Q: The target is a rhodanese domain-containing protein: MGFLDFIFGTKKRQVQDFLDNGAVVLDVRTQREWDKGHIENSKHIPLDDLHNHVNELKQMNKPFVVCCESGIRSAKAAKFLNLNNIEATNGGGWVGLSKKL

The starting nanobody, numbered sequentially like the target, is: QVQLVESGGRLVQTGGSLRLSCAASGDVKNIKRLGWFRQAPGKEREFVAAILLRIGIIYYADSVAGRFTISRDNAKNTVALQMNSLKPEDTAIYYCAASKGDTITAEFDYWGQGTQVTVSS

A model of the two together, with the target as the first chain:
């Protein structure tokens, strides 16, 4: 059991580690996108409105796996949340993420 | 064989809300999707909403997106349709449907008898 295997295993499993710790899936797509289809039980806050929800998300006291259509918006959202002391990771596109759940 | 029994249809006013329920029984282990269709008088049956059970994807027809919510209770093998902001054009017989196919494009294999929803102006 080598040190490198431990380090690479941890990096490959960041999304899974978040999910194992009870992470909430946060979908940051537009309302129109979300209304047409989404992951069951996901939380929805469009990226452009996310700054208005920081206190709400802090009070949930949960880690977040953030998703969008392709991963670009969710990367930006995850960075914003971490800068606000909310534990978040980029989960990528919502369809691909649904297959990991 | 899978049996689907709908309930909850009734007369409601425009702007009102209604919750439909569907109980699935029989050989349910092969069911991969549950959903709702509707048929208004003189029109073809149209898709309303569905959930892919394994991966948890929920999807809706454009005509109901944002107003209707599909949900499930795995312990009771039930699926529900919460209908809000109802309009007269939502008047239809609503059918529960089940599919053995695990894709959005697969056909639905099993159908309930339907429940009547009437939205008055």
């Amino acid at each position: 059991m080598g040190f490198l295997d431990f380090i690479f295993g941890t990096k490959k499993r960041q999304v899974q580690d978040f999910l194992d710790n009870g992470a909430v899936v946060l979908d940051v797509r537009t309302q129109r996108e979300w209304d047409k289809g989404h992951i069951e039980n996901s939380k929805h806050i469009p990226l452009d409105d996310l700054h208005n929800h920081v206190n709400e998300l802090k009070q949930m006291n949960k880690p977040f796996v953030v998703c969008c259509e392709s991963g670009i918006r969710s990367a930006k959202a995850a960075k914003f949340l971490n800068l606000n002391n909310i534990e978040a990771t980029n989960g990528g596109g919502w369809v691909g993420l649904s297959k990991k759940l | 064989q899978v049996q689907l029994v709908e309930s909850g249809g009734r007369l409601v006013q425009t702007g009102g809300s209604l919750r439909l329920s569907c109980a699935a029984s029989g050989d349910v282990k092969n069911i991969k999707r549950l959903g709702w269709f509707r048929q208004a008088p003189g029109k073809e049956r149209e898709f309303v909403a569905a959930i892919l059970l394994r991966i948890g994807i929920i999807y809706y027809a454009d005509s109901v997106a944002g107003r209707f919510t599909i949900s499930r209770d795995n312990a009771k093998n039930t699926v529900a349709l919460q209908m809000n902001s109802l309009k007269p054009e939502d008047t239809a017989i609503y059918y529960c449907a089940a599919s053995k196919g695990d894709t959005i494009t697969a056909e639905f294999d099993y159908w309930g008898q339907g429940t009547q929803v009437t939205v008055s102006s």

A: All structures and binding outcomes here are computed predictions, not measurements.

Q: The first trial is R33T/I58L. Binder R33, in CDR1, has no steady contact; I58, in CDR2, makes a backbone hydrogen bond with target H38 and rests against target E40. Is the variant worse at binding than the starting design, our initial reference?

A: No, it is predicted to be far better, and becomes the reference. L58 keeps both contacts and also lies against target H38, while binder I51 eases off target E40. T33 makes no steady contact, so leucine's shape may be responsible, though neither mutation is isolated.

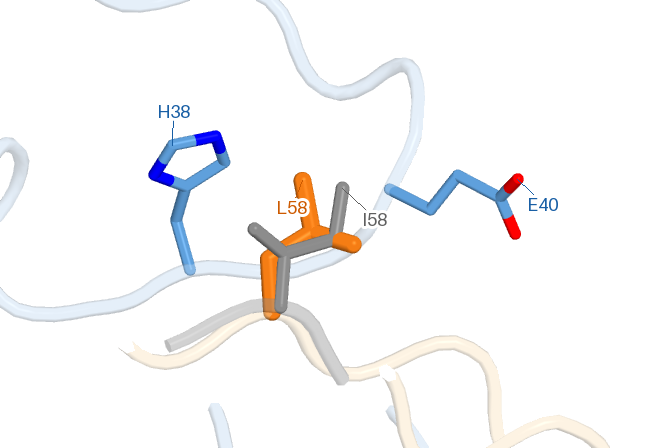
I58L beside target H38 and E40, with the old side chain gray, the new one orange and target residues blue. These views use one predicted model apiece and draw its polar contacts as dashes; the text counts only contacts that most of the models share.

Q: Binder I57 touches target W94 and S98, and L58 touches target H38 and E40. Is I57L/L58F likely to harm binding?

A: Yes, it is predicted to be very harmful, so the reference stays. No reliable binding arrangement emerges. Phenylalanine might be too bulky at 58, but either mutation could contribute.

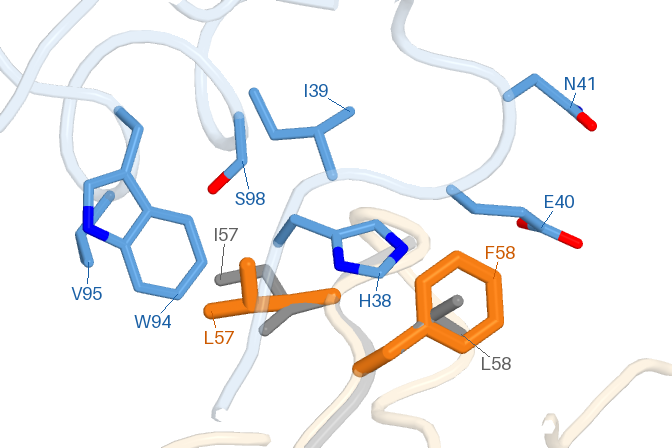
I57L/L58F overlaid on the reference pose, near target H38, E40 and W94.

Q: I51V/G56V/I57V/L58P changes those same positions, plus I51, which grazes target E40, and G56, which bonds to its backbone. Does this weaken or strengthen the association?

A: It greatly weakens the predicted association, leaving the binder's placement uncertain. Proline has no backbone NH, so it could disrupt the pairing with target H38.

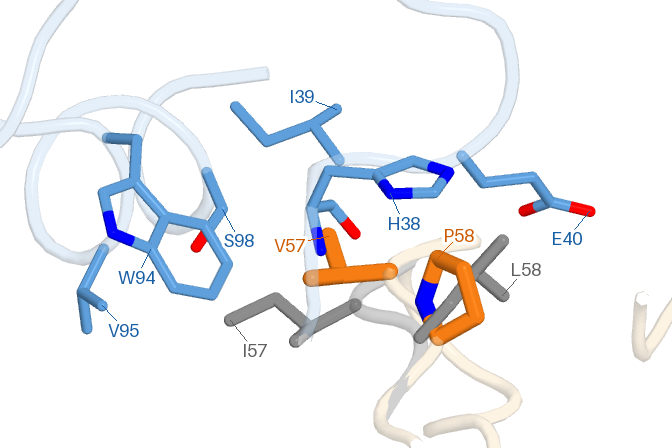
I57V/L58P overlaid on the reference pose, near target H38, E40 and W94.

Q: Imagine G56Y/I57P/L58N/Y59V, which replaces the stretch along target H38 and E40, including Y59, which leans on target W94. How would affinity compare?

A: Predicted affinity is far lower than the reference's, with no dependable pose. Distorted backbone geometry and lost hydrophobic contact are both plausible causes.

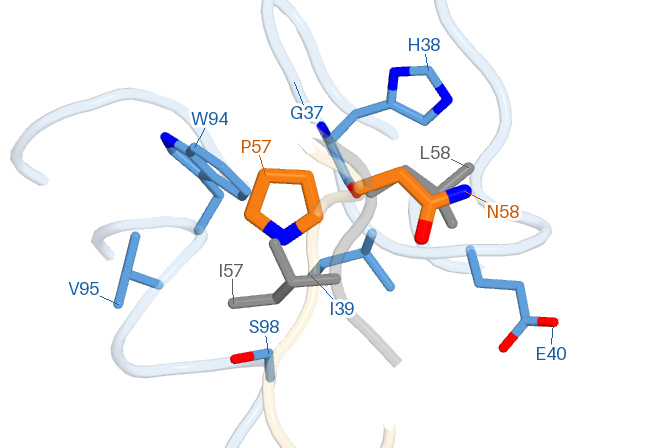
I57P/L58N overlaid on the reference pose, near target H38, E40 and W94.

Q: Binder I57 and Y59 both touch target W94, and I57 also meets target S98. What is the impact of I57L/Y59I on binding strength?

A: Predicted strength decreases. L57 retains target W94 but loses S98, while I59 leaves W94 and only brushes target K36 and G37. An aromatic ring at 59 probably reaches the tryptophan better.

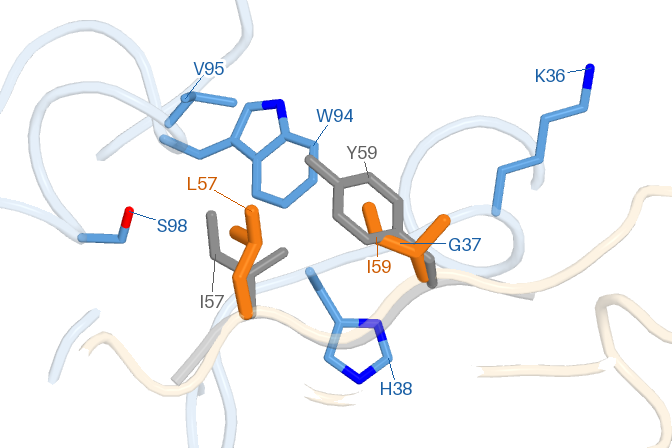
I57L/Y59I beside target K36, G37, W94 and S98.

Q: Will G56L/I57E/L58R/Y59Q, at the positions meeting target H38, E40, W94 and S98, let the binder engage more strongly?

A: No, far less strongly in the prediction, which cannot place the binder reliably. Charged and polar side chains may be costly to bury against the target's rings, even with an arginine near target E40.

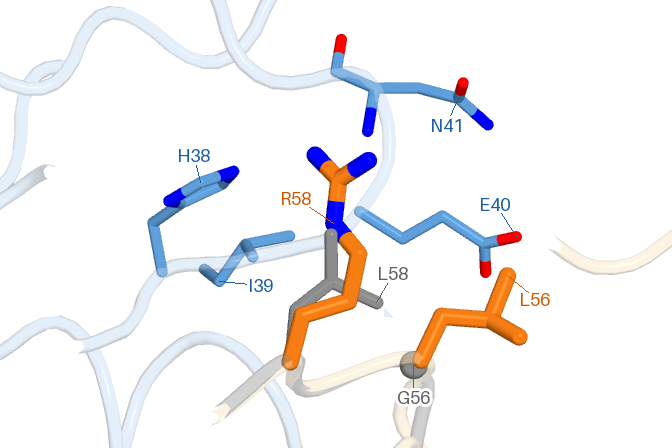
G56L/L58R overlaid on the reference pose, near target H38 and E40.

Q: Binder G56 bonds to target E40's backbone, and I57 sits against target W94 and S98. Is G56D/I57K worse at binding than the reference?

A: Yes, it is predicted to be far worse, without a trustworthy pose. Aspartate may repel target E40, and lysine may be a poor substitute for a compact hydrophobic group.

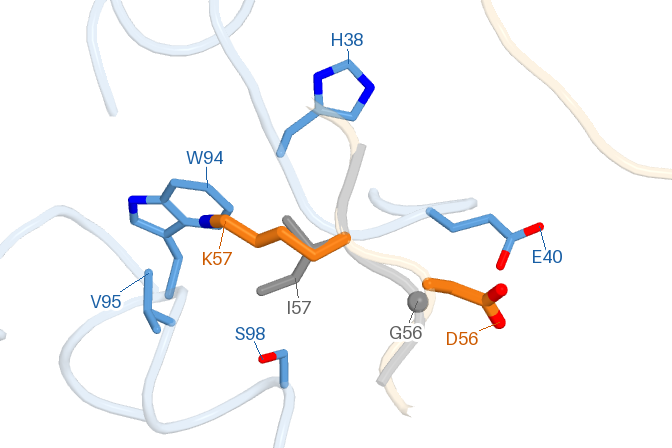
G56D/I57K overlaid on the reference pose, near target E40, W94 and S98.

Q: In N30S/I55F/I57L/K100L, the old N30 and K100 lack steady contacts, I55 skims target S98, and I57 touches target W94 and S98. Is this likely to be harmful?

A: No, it is predicted to be highly beneficial, and all four mutations enter the reference. F55 reaches target K99, L57 covers target W94, V95 and S98, and binder Y60 now rests against target K36. Fuller coverage of the helix carrying W94 may explain the gain. I57L also appears in losing variants, however, and no single mutation can take the credit.

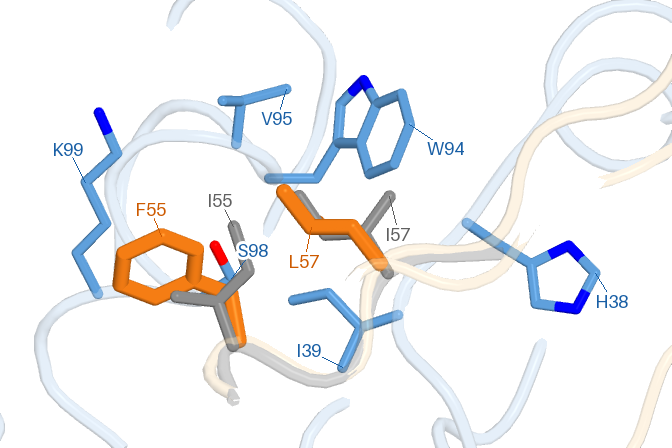
I55F/I57L beside target W94, V95, S98 and K99.

Q: Binder V28 and L34 have no steady contacts, F55 meets target K99, and L58 meets target H38 and E40. Does V28I/L34M/F55L/L58I weaken or strengthen the association?

A: It weakens the modelled association. L55 still reaches target K99, but I58 keeps only its backbone bond to H38 and its contact with E40. Binder I51 regains target E40, while Y60 stops pressing against target K36. Isoleucine's branching near the backbone may fit less well.

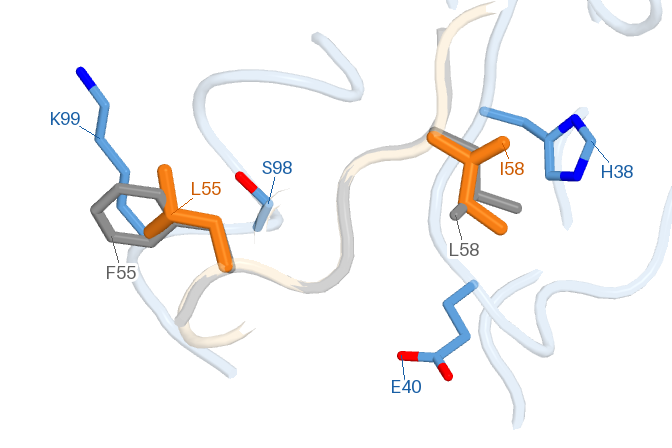
F55L/L58I beside target H38, E40, S98 and K99.

Q: Imagine only I51V/Y59F, where I51 grazes target E40 and Y59 leans on target W94. How would affinity compare?

A: Computed affinity is lower than the reference's. V51 has no steady contact, while F59 keeps target W94. The missing methyl or hydroxyl could matter, but the contacts do not settle which.

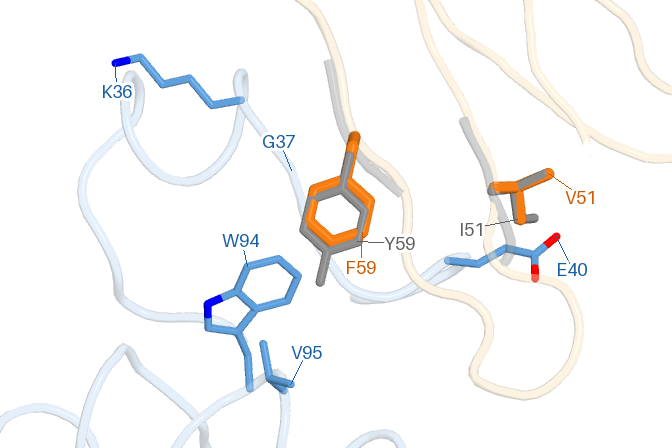
I51V/Y59F beside target K36, E40 and W94.

Q: G101R/I104Y/A106G changes CDR3 residues with no steady target contact. What is its impact on binding strength?

A: Predicted strength increases, and this becomes the reference. The new residues make no steady contact either, so the interface does not explain the gain.

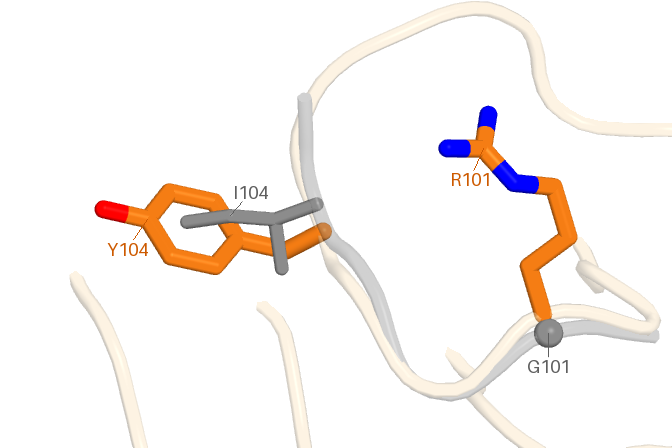
G101R/I104Y, with no target residue close enough to be drawn.

Q: Will F55L/G56P/L57G/L58N, replacing the residues against the target's W94 helix, H38 and E40, let the binder engage more strongly?

A: No, it is expected to engage far less strongly, and its placement is unresolved. Glycine removes the side chain facing the helix, while proline may upset the backbone pairing.

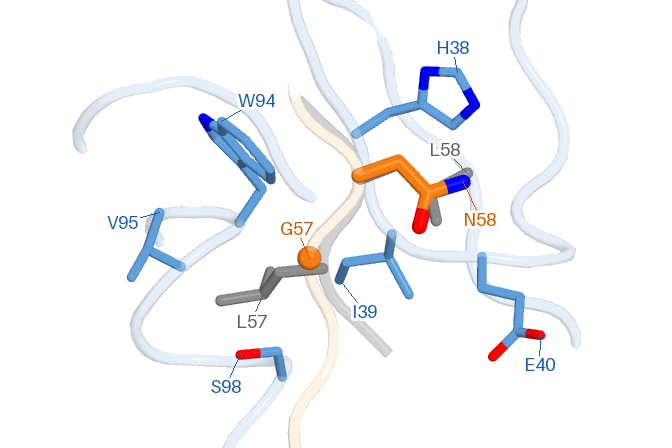
L57G/L58N overlaid on the reference pose, near target H38, E40 and W94.

Q: Binder F55 now rests on target S98 and K99, and G56 bonds to target E40. Is F55H/G56A worse at binding than the reference?

A: No, it is predicted to be about equivalent, so the reference stays. H55 keeps both helix contacts, and A56 keeps the backbone bond while also nestling against target E40. Another flat ring and an added methyl appear tolerable together.

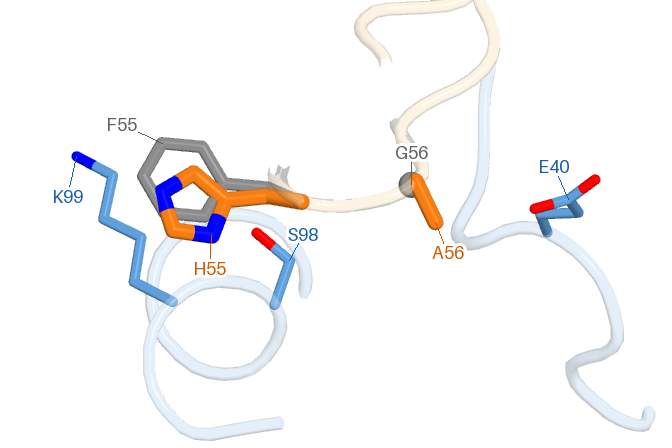
F55H/G56A beside target E40, S98 and K99.

Q: F55Y/G56S/L58N/Y59Q alters those same positions, plus L58 against target H38 and E40, and Y59 against target W94. Is it likely to be harmful?

A: Yes, the predicted harm is large, and no convincing pose emerges. Polar amides at 58 and 59 probably replace leucine and an aromatic ring poorly, although the other mutations may contribute.

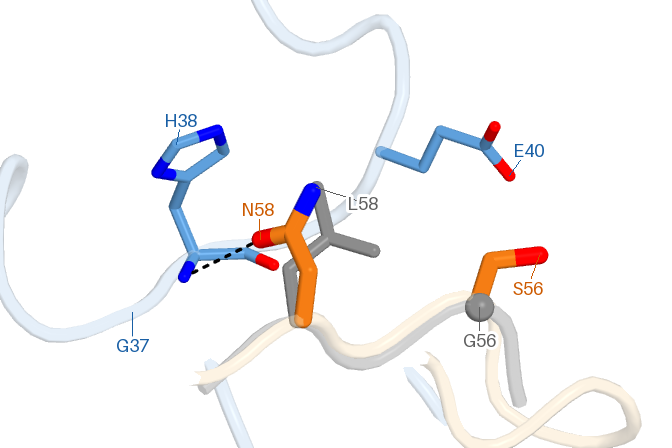
G56S/L58N beside target G37, H38 and E40.

Q: Binder F55 touches target S98 and K99, L58 touches target H38 and E40, and binder S99 has no steady contact. Does F55L/L58I/S99G weaken or strengthen the association?

A: It weakens the predicted association. L55 keeps the helix contacts and G99 gains none. I58 still bonds to target H38 but no longer lies against it; binder I51 again gains target E40, and Y60 loosens against target K36. This echoes the earlier F55L/L58I variant, implicating that pair without separating them.

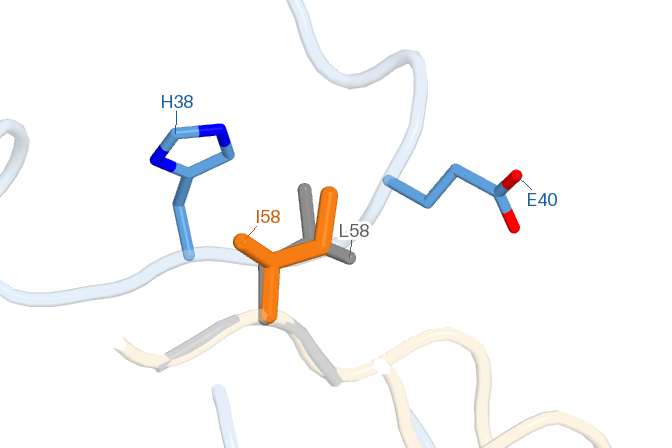
L58I beside target H38 and E40.

Q: Imagine I51T/F55I/G56S/Y59D, where I51 and G56 adjoin target E40, and F55 and Y59 touch the W94 helix. How would affinity compare?

A: Expected affinity is far lower, with no reliable arrangement to inspect. Among several possible causes, a short, charged aspartate offers target W94 little of tyrosine's surface.

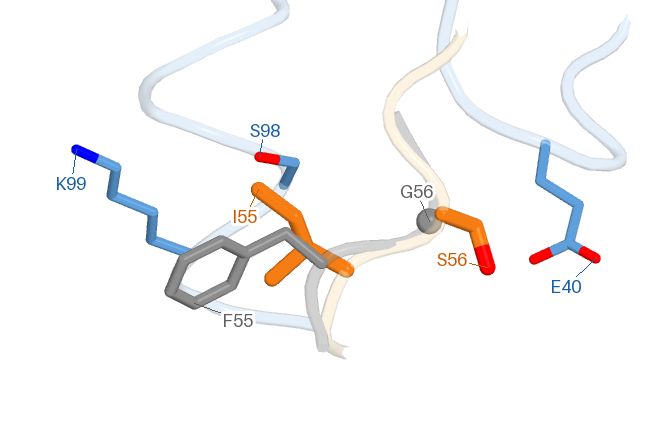
F55I/G56S overlaid on the reference pose, near target E40, S98 and K99.

Q: What is the impact of F55L/L58F, changing the ring on target S98 and K99 and the leucine on target H38 and E40?

A: Predicted binding strength drops sharply, and the pose is uncertain. F55L variants with isoleucine at 58 keep their pose, so phenylalanine's bulk is the likelier problem.

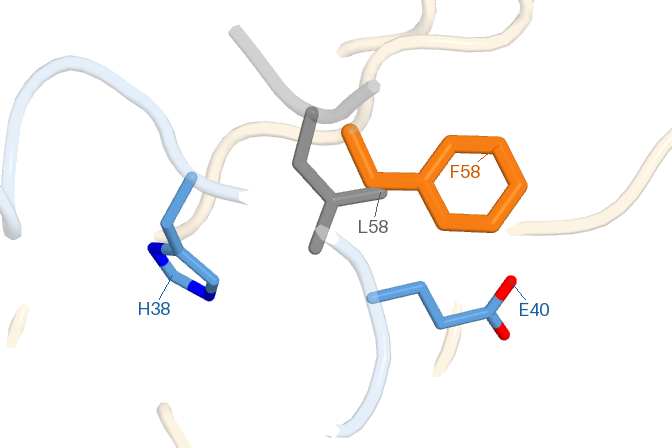
L58F beside target H38 and E40.

Q: Binder G56 and L58 pair with the target backbone at E40 and H38, and Y59 meets target W94. Will G56S/L58V/Y59H engage more strongly?

A: No, far less strongly by prediction. Both backbone bonds survive, but V58 loses target E40, and H59 only skims target K36, G37 and W94. Binder F55, L57 and Y60 also lose their close fit with target S98, V95 and K36, respectively. Backbone pairing apparently needs support from well-fitting side chains.

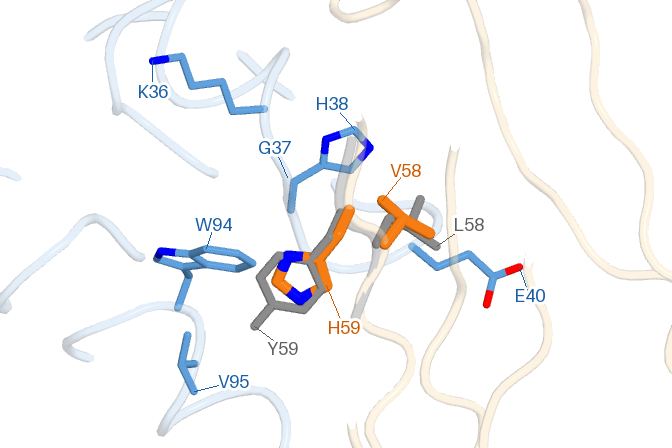
L58V/Y59H beside target K36, H38, E40 and W94.

Q: Binder I51 grazes target E40, L58 lies against target H38 and E40, and Y59 touches target W94. Is I51V/L58F/Y59F worse at binding than the reference?

A: Yes, it is predicted to be far worse, with no dependable placement. I51V/Y59F keeps its pose on an earlier reference, which again suggests that phenylalanine fits poorly at 58.

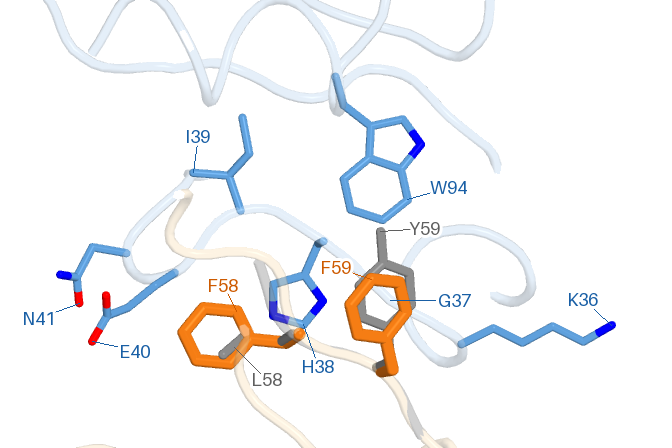
L58F/Y59F overlaid on the reference pose, near target H38, E40 and W94.

Q: Which design is best overall?

A: The one carrying R33T/I58L, N30S/I55F/I57L/K100L and G101R/I104Y/A106G, predicted to bind far better than the start, with a confidently modelled interface: QVQLVESGGRLVQTGGSLRLSCAASGDVKSIKTLGWFRQAPGKEREFVAAILLRFGLLYYADSVAGRFTISRDNAKNTVALQMNSLKPEDTAIYYCAASLRDTYTGEFDYWGQGTQVTVSS

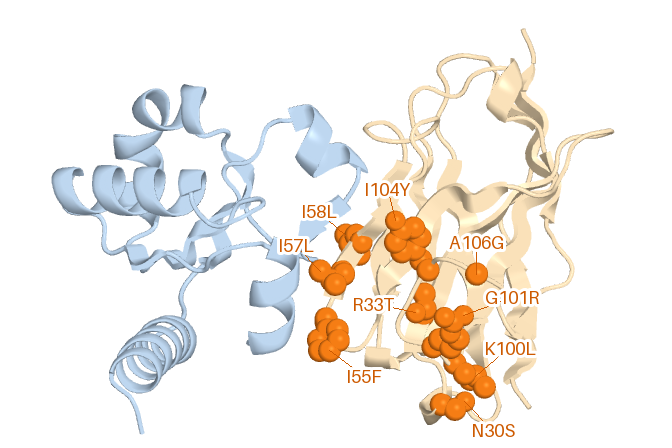
The whole final complex, with the target pale blue, the binder pale orange and side chains that differ from the start as orange spheres.

Q: What does this target want from a binder?

A: The predictions favor a CDR2 running along the target's short strand, with binder G56, L58 and framework Y60 making backbone bonds to target E40, H38 and K36. The framework adds salt bridges from D62 to target R32 and K36 and from R72 to target E40, while A65 touches target D35 and K36; these framework positions go untested.

The favored side chains are a ring at 55 against target S98 and K99, glycine or perhaps alanine at 56, leucine at 57 across target W94, V95 and S98, leucine at 58 against target H38 and E40, and tyrosine at 59 beside target W94. Because mutations always come in groups, these preferences are inferences, and the CDR3 gain remains unexplained.

The predictions disfavor variants with proline at 56 to 58, charges at 56 to 59, a replacement for tyrosine at 59, or an aromatic, polar or beta-branched residue at 58.